Client: My target is a cytosolic protein from Roseomonas, or possibly one domain of it: MTEDTVAKTETLVRHLREQEHHAEADRLQAAVKEKQGGNAFLEGLRDVCQTVLTALEAIDPKTELLAEELRLEIDRRLGHNPAPPPTEKA

My starting antibody Fv is: VH: QITLKESGPTLVKPTQTLTLTCTFSGFSIDDDAAFASWIRQPPGKALEWLASIRPEDYKHYNPSLKSRLTVTKDTSKNQVVLTMTNMDPVDTATYYCARTDGLYFAYWGQGTLVTVSS VL: DIQMTQSPSSLSTSVGDRVTITCRASQDVDDYLAWYQQKPGKAPKLLIYDASKLQSGVASRFSGSGSGTDFTFTISSLQPEDVATYFCQQNEYYPFTFGQGTKLEIK

Computed backbone of the complex, before any changes:
């Protein structure tokens, strides 16, 4: 796992906590602390990013952008075309 | 070099549906986290953000217009399409497509004036 | 929605003068504020992002400052090509909102 990916993940954790999304922040922090660098780690990060993009309410634009950037970076590393998200939040 | 170009009708009648297409060159609309967006400007008035779409087909709409707006993308043509229903003369404006760099609209199309009149 | 209020609505001044335009947000937008220049018949051009950062390729006579609700845009020495309308825009919250603009003219 690169320093850039870790730094973006830690920034996302801060943004989620500022917006009171503590459960998602905890999931990201736990994934970083386990920091295996393998596909299981990347899949875990991707899952939280997808939750931010599709399910969380009251997310500001900067947090959304960061989650999308991380997800795209992770998908490129996994060598997959990502599944399309739901069409929109409510 | 990233460029954007709006296309569509310049005159519509009241109650008709407007469909505008933005064609992107210099990047794929699925490859970056940027917002592809529609923004309009009535003559002599402020810019008004209408809608944004992300590579994952994730969409945001201006709440004041949400019931009238649909934004979609066609990745095979590298295009983003805006549909706005029930047009009214107050909707006469220049319609821009735009793309963010980060959070800010760094890339704009030339704009297309859409006139709504009988 | 966040209302963005610019002052003044219009301004007429001389080449070489310092120009100051202000923008007030109806609530705290931190430093998530941009300034755009728009010439007649053209799309807006991004000049300043994150309240104070100069966009690449933009002349250094343009600057921005402020945070929270009060923001200032400055042209240090007005040039003839700076005749335009200038807009602020916040992107801390959806929907993205723009100021009504300040029309800048040369005497």

Where is the site?

Consultant: It is mostly helical. Leu53, Pro61, Leu65 and Leu72 offer nonpolar surface among acidic Asp60, Glu64, Glu68 and Glu69 and basic Lys62, Arg71 and Arg76. Target residues carry no prefix, while H: and L: mark the binder's heavy and light chains, each numbered sequentially. All structures and binding effects here are computed predictions, not experimental measurements.

Client: The starting design has no reliable pose, so H:Pro55 in CDR-H2 has no assignable contacts. Is the effect of H:Pro55Tyr on affinity positive, negative, or null?

Consultant: Negative, by prediction. The pose remains uncertain, so contacts cannot explain why. The start stays the running best.

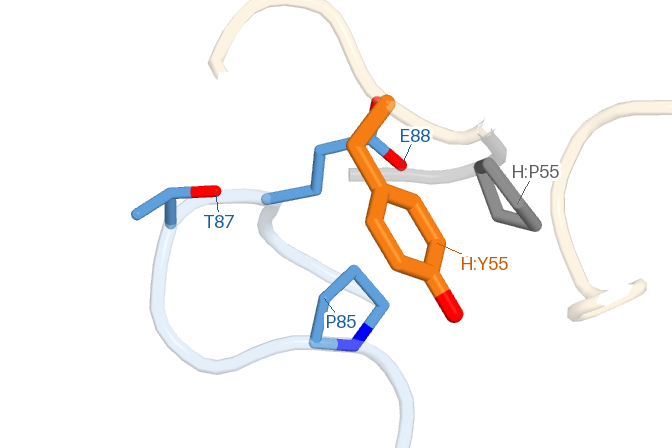
H:Pro55Tyr, with the old binder laid onto the new pose, shows the old side chain in gray, the new in orange, and target Pro85, Thr87 and Glu88 in blue. Here and below, any dashes link polar atoms that lie close in one sampled model; some don't hold up in repeat predictions, and the text doesn't count them.

Client: The partners of neighbouring H:Glu56 are equally unknown. How does H:Glu56Leu rate for binding?

Consultant: Beneficial, the predictions suggest, and it becomes the running best. The leucine rests against Glu68, Arg71, Leu72 and Pro82, with a backbone hydrogen bond to Glu68. Removing a negative charge beside Glu68 probably relieves repulsion.

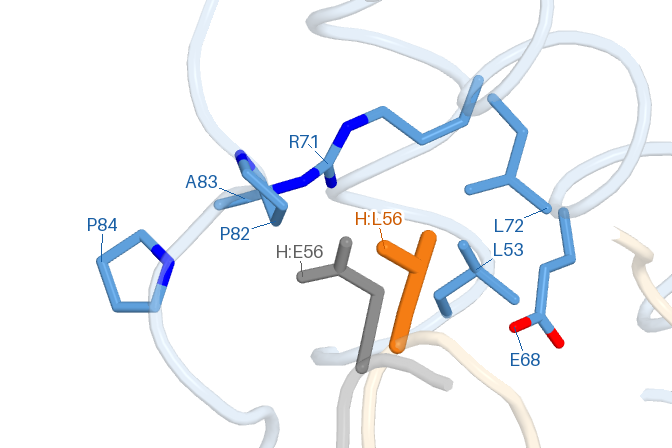
H:Glu56Leu is shown with target Glu68, Arg71, Leu72 and Pro82.

Client: In that design, H:Tyr58 of CDR-H2 hydrogen-bonds to Gln50 and lies against Leu53 and Thr54. Does H:Tyr58Asp improve recognition?

Consultant: No, predicted recognition worsens, and the tyrosine stays. The binder can no longer be placed reliably. A short, charged side chain is probably a poor partner for Leu53.

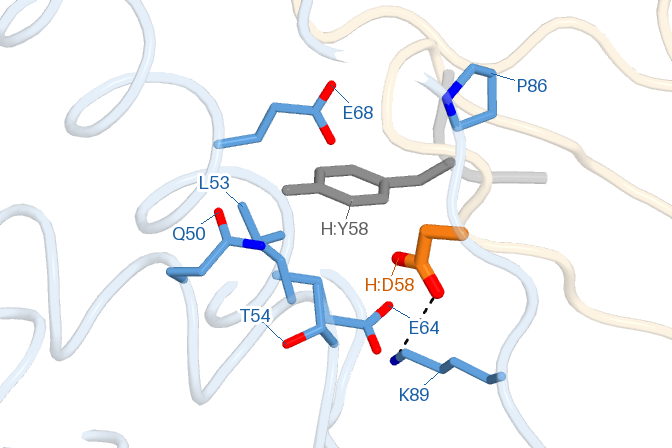
H:Tyr58Asp is shown with target Gln50, Leu53 and Thr54.

Client: H:Leu103 in CDR-H3 nestles against Pro61, Lys62 and Leu65. Does H:Leu103Ile strengthen the binder's hold?

Consultant: No, modelled binding gets far weaker, so leucine stays. No dependable pose emerges. Isoleucine branches closer to the backbone, which may spoil a close fit despite its similar chemistry.

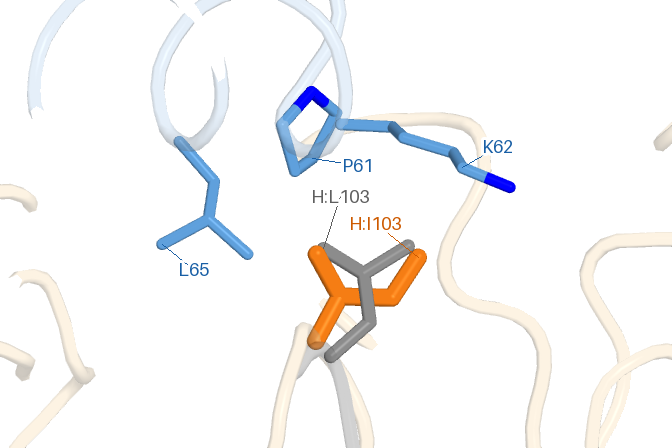
H:Leu103Ile is shown with target Pro61, Lys62 and Leu65.

Client: Beside it, H:Gly102 only grazes Leu65. What is the effect of H:Gly102Asn on affinity?

Consultant: The computed effect is negative, and glycine is retained. The pose becomes uncertain. Perhaps the loop needs glycine's small size or backbone freedom.

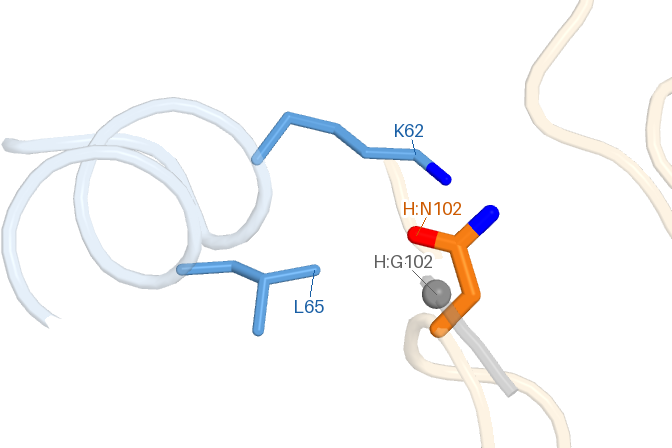
H:Gly102Asn is shown with target Lys62 and Leu65.

Client: H:Leu56 touches Glu68, Arg71, Leu72 and Pro82. How would you rate H:Leu56Thr?

Consultant: Most likely neutral, by prediction, so leucine remains. Threonine keeps the backbone hydrogen bond, adds another to Glu68 and contacts Leu72, but leaves Arg71 and Pro82. Nearby, H:Tyr58 trades Thr54 for Glu64 and a hydrogen bond to the Leu53 backbone, H:His60 meets Glu64, and H:Arg54 loses its salt bridge to Glu68. Gains and losses may cancel, and being uncharged may be what matters at H:56.

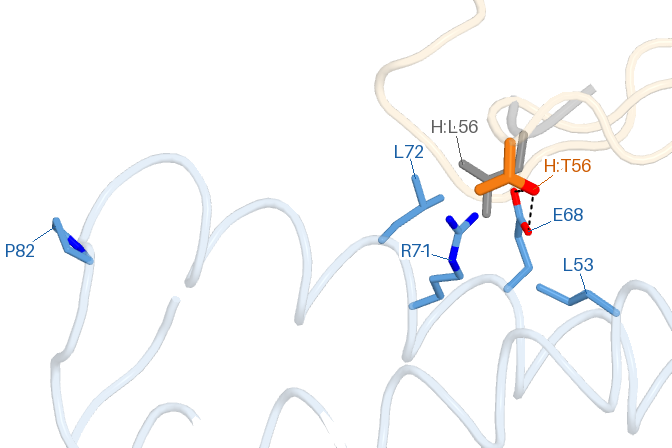
H:Leu56Thr is shown with target Glu68, Arg71, Leu72 and Pro82.

Client: L:Tyr93 in CDR-L3 just brushes Pro61. Does L:Tyr93Ser confer better recognition?

Consultant: Yes, predicted recognition improves, making this the running best. Serine also only brushes Pro61, so local contacts do not explain the gain. H:His60 now lies against Glu64, which suggests an indirect effect.

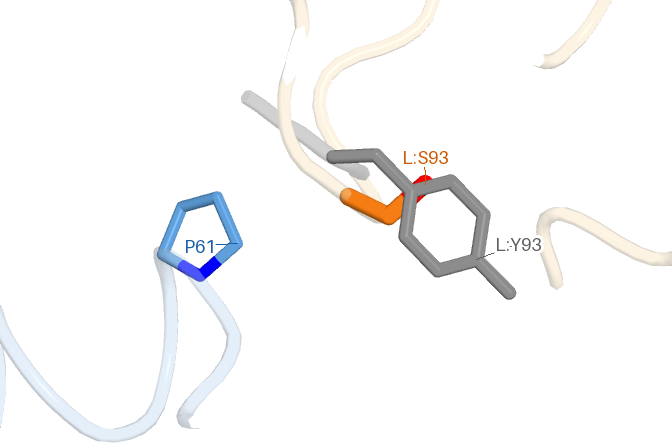
L:Tyr93Ser is shown with target Pro61.

Client: H:Pro55 now makes marginal contact with Glu68. Does H:Pro55Arg tighten the hold?

Consultant: No, computed binding stays roughly where it was, and proline is kept. Arginine settles against Leu72 without forming a salt bridge, so its charge seems to add little.

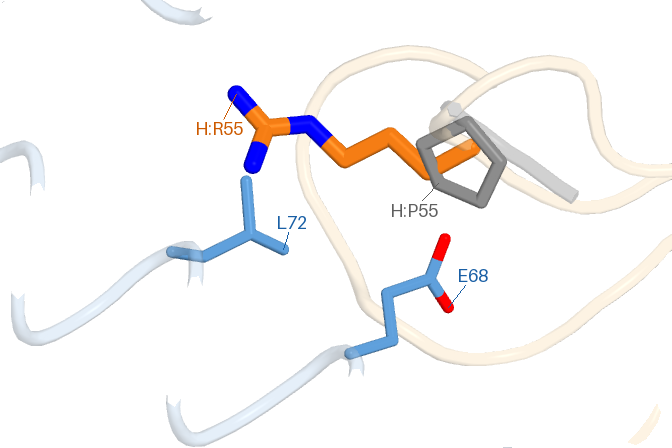
H:Pro55Arg is shown with target Glu68 and Leu72.

Client: H:Arg54 in CDR-H2 lies along Glu64 and Glu68, hydrogen-bonding to the backbone of the first and forming a salt bridge with the second. Is H:Arg54Leu positive, negative, or null for affinity?

Consultant: Strongly positive in the predictions, and it becomes the running best. Leucine gives up both polar interactions but still touches both glutamates. In CDR-H1, H:Ala33 gains contact with Leu65, and H:Phe35 with Pro61 and Leu65. The smaller residue probably lets that loop settle onto the nonpolar patch, outweighing a salt bridge whose partners must shed water to pair.

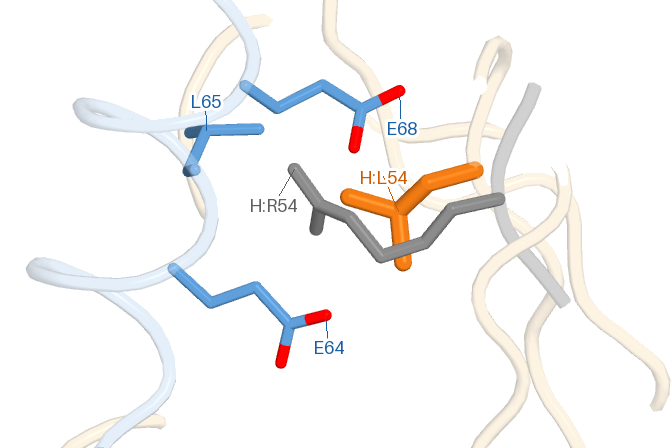
H:Arg54Leu is shown with target Glu64, Leu65 and Glu68.

Client: L:Asn91 in CDR-L3 scarcely reaches Pro61. How does L:Asn91Leu rate?

Consultant: Neutral, as modelled, and it is not carried forward. Leucine hardly reaches Pro61 either, so its nonpolar surface probably goes unused.

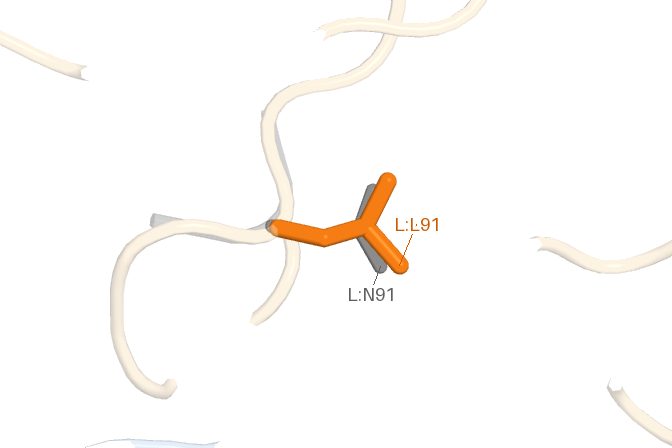
L:Asn91Leu is shown with no target residue close enough to draw.

Client: H:Tyr58 currently rests on Leu53 and Thr54. Does H:Tyr58Ile improve recognition?

Consultant: No, predicted recognition is essentially unaffected, and tyrosine stays. Isoleucine keeps Leu53 and loses Thr54. Alongside the aspartate design, this suggests that nonpolar contact with Leu53 matters more than the ring itself.

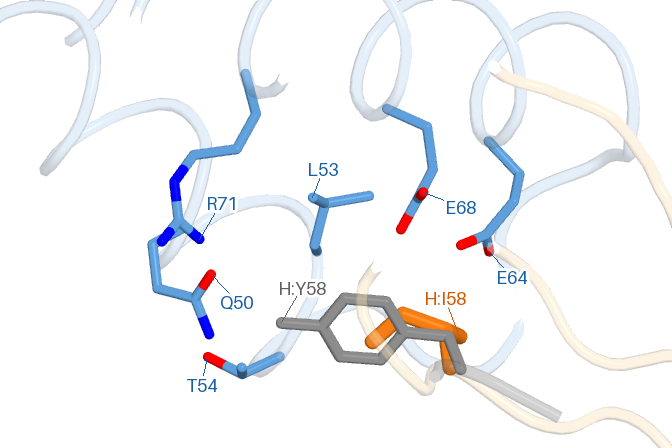
H:Tyr58Ile is shown with target Gln50, Leu53 and Thr54.

Client: H:Asp30 in CDR-H1 only skims Leu72. Does H:Asp30Gly strengthen binding?

Consultant: No, expected binding is about the same, so the running best stands. Glycine is similarly peripheral, and the side chain here appears to contribute little.

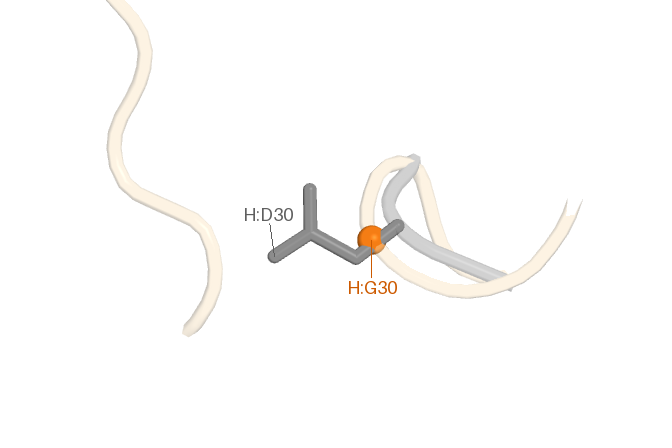
H:Asp30Gly is shown with no target residue near enough to include.

Client: L:Glu92 in CDR-L3 forms a salt bridge with Lys62 but sits near the like-charged Asp60. What does L:Glu92Asn do to affinity?

Consultant: The predicted effect is about null, and glutamate remains. Asparagine has only glancing contact with Asp60 and Pro61. Losing an attraction and a repulsion together plausibly evens out.

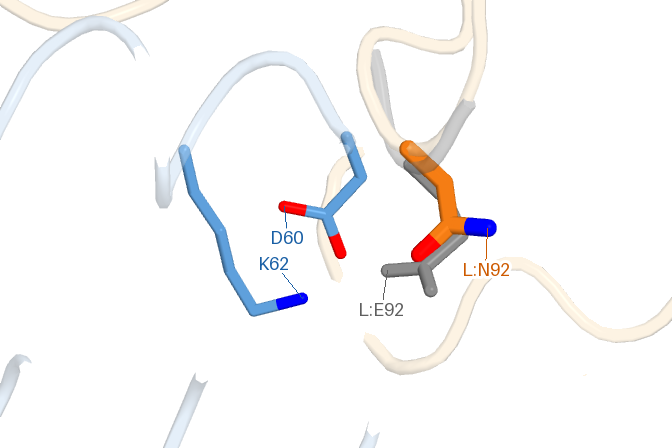
L:Glu92Asn is shown with target Asp60 and Lys62.

Client: H:Asp31 in CDR-H1 lightly touches Leu72 and Arg76. How would you rate H:Asp31Asn?

Consultant: Most likely neutral, as computed, so aspartate stays. A backbone hydrogen bond to Arg76 appears, but at the rim it may be worth little more than a bond to water.

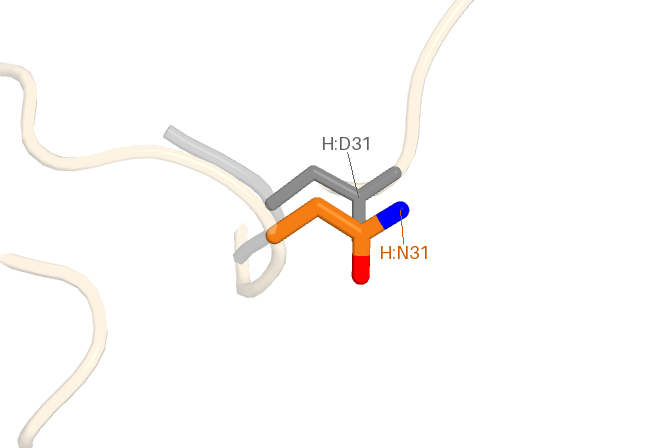
H:Asp31Asn is shown with no target residue within drawing range.

Client: H:Ala33 sits against Leu65, Glu68 and Glu69. Does H:Ala33Met confer improved recognition?

Consultant: No, predicted recognition worsens sharply, and alanine is kept. Methionine touches Leu65 and Glu69 but loses Glu68. Its length probably prevents a close approach to the helix.

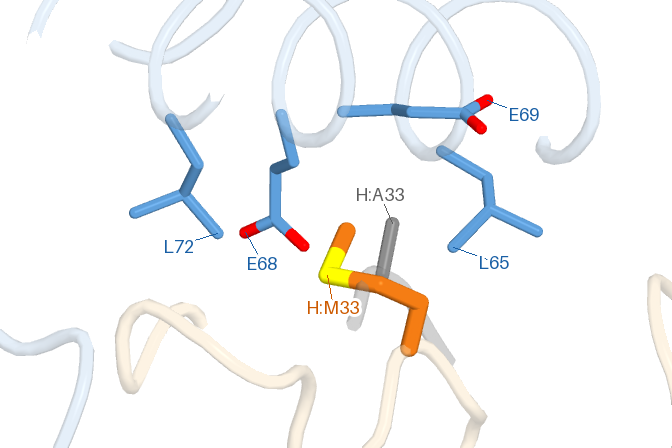
H:Ala33Met is shown with target Leu65, Glu68 and Glu69.

Client: From the same alanine, with the same partners, does H:Ala33Tyr strengthen the hold?

Consultant: No, modelled binding gets much weaker, and alanine again stays. Tyrosine reaches Glu69 and Leu72 and hydrogen-bonds to Arg76, but abandons Leu65 and Glu68. Both substitutions suggest a space too tight for bulk.

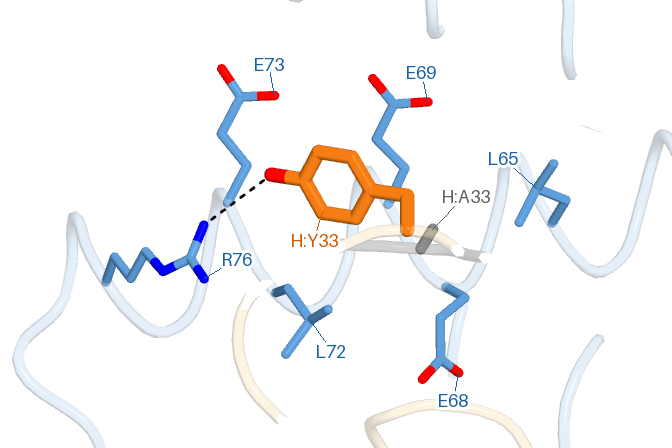
H:Ala33Tyr is shown with target Leu65, Glu68, Glu69, Leu72 and Arg76.

Client: H:Leu103 still contacts Pro61, Lys62 and Leu65. Is H:Leu103Tyr positive, negative, or null?

Consultant: Negative, by prediction, so leucine remains. Tyrosine keeps Lys62 and Leu65 but loses Pro61. Together with isoleucine, it suggests that this patch selects for leucine's shape.

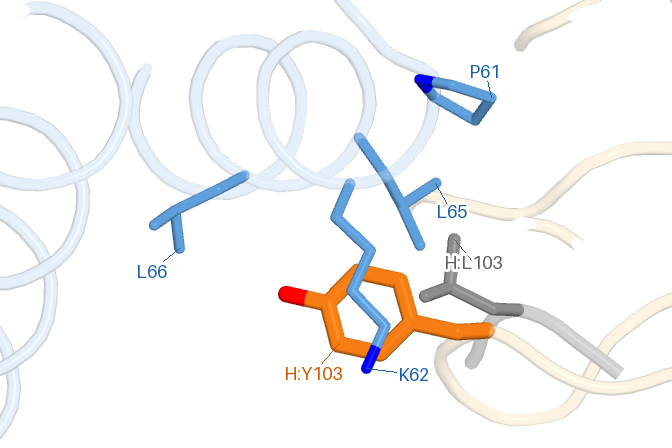
H:Leu103Tyr is shown with target Pro61, Lys62, Leu65 and Leu66.

Client: Which design ranks highest overall?

Consultant: The one carrying H:Glu56Leu, L:Tyr93Ser and H:Arg54Leu. Its predicted binding is far better than the start's, although confidence in the modelled interface is only moderate. Its sequence is: VH: QITLKESGPTLVKPTQTLTLTCTFSGFSIDDDAAFASWIRQPPGKALEWLASILPLDYKHYNPSLKSRLTVTKDTSKNQVVLTMTNMDPVDTATYYCARTDGLYFAYWGQGTLVTVSS VL: DIQMTQSPSSLSTSVGDRVTITCRASQDVDDYLAWYQQKPGKAPKLLIYDASKLQSGVASRFSGSGSGTDFTFTISSLQPEDVATYFCQQNESYPFTFGQGTKLEIK

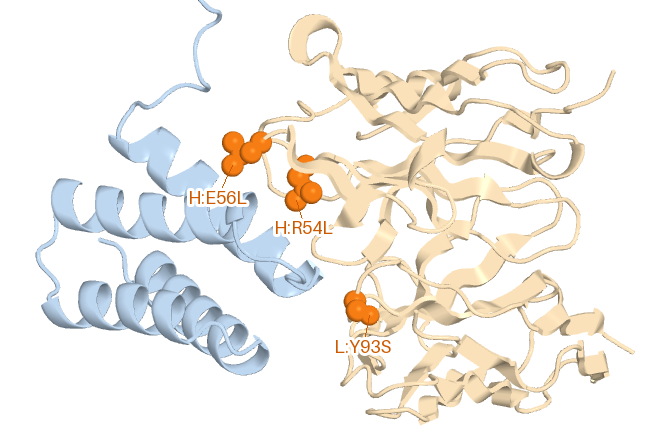
The whole complex shows the target in pale blue and the binder in pale orange, with the side chains from H:Arg54Leu, H:Glu56Leu and L:Tyr93Ser as orange spheres.

Client: So what does this target want from a binder?

Consultant: The predictions favor closely fitted nonpolar contact, despite the site's many charges. H:Phe35 and H:Leu103 cover Pro61 and Leu65, with L:Tyr94 and L:Phe96 also against Pro61. H:His60 and L:Tyr94 hydrogen-bond to Glu64, and L:Tyr32 meets Lys62. Of these positions, only H:103 is tested by substitution, and it favors leucine.

Along the helix, they favor a small alanine at H:33, leucine over arginine at H:54, and an uncharged leucine or threonine at H:56. They also prefer tyrosine or isoleucine at H:58 against Leu53, glycine at H:102, and serine over tyrosine at L:93.

They disfavor acids at H:56 and H:58, bulk at H:33, and isoleucine or tyrosine at H:103. The substitutions at H:30, H:31, L:91 and L:92 change little, and an extra hydrogen bond or salt bridge is no guarantee of better predicted binding.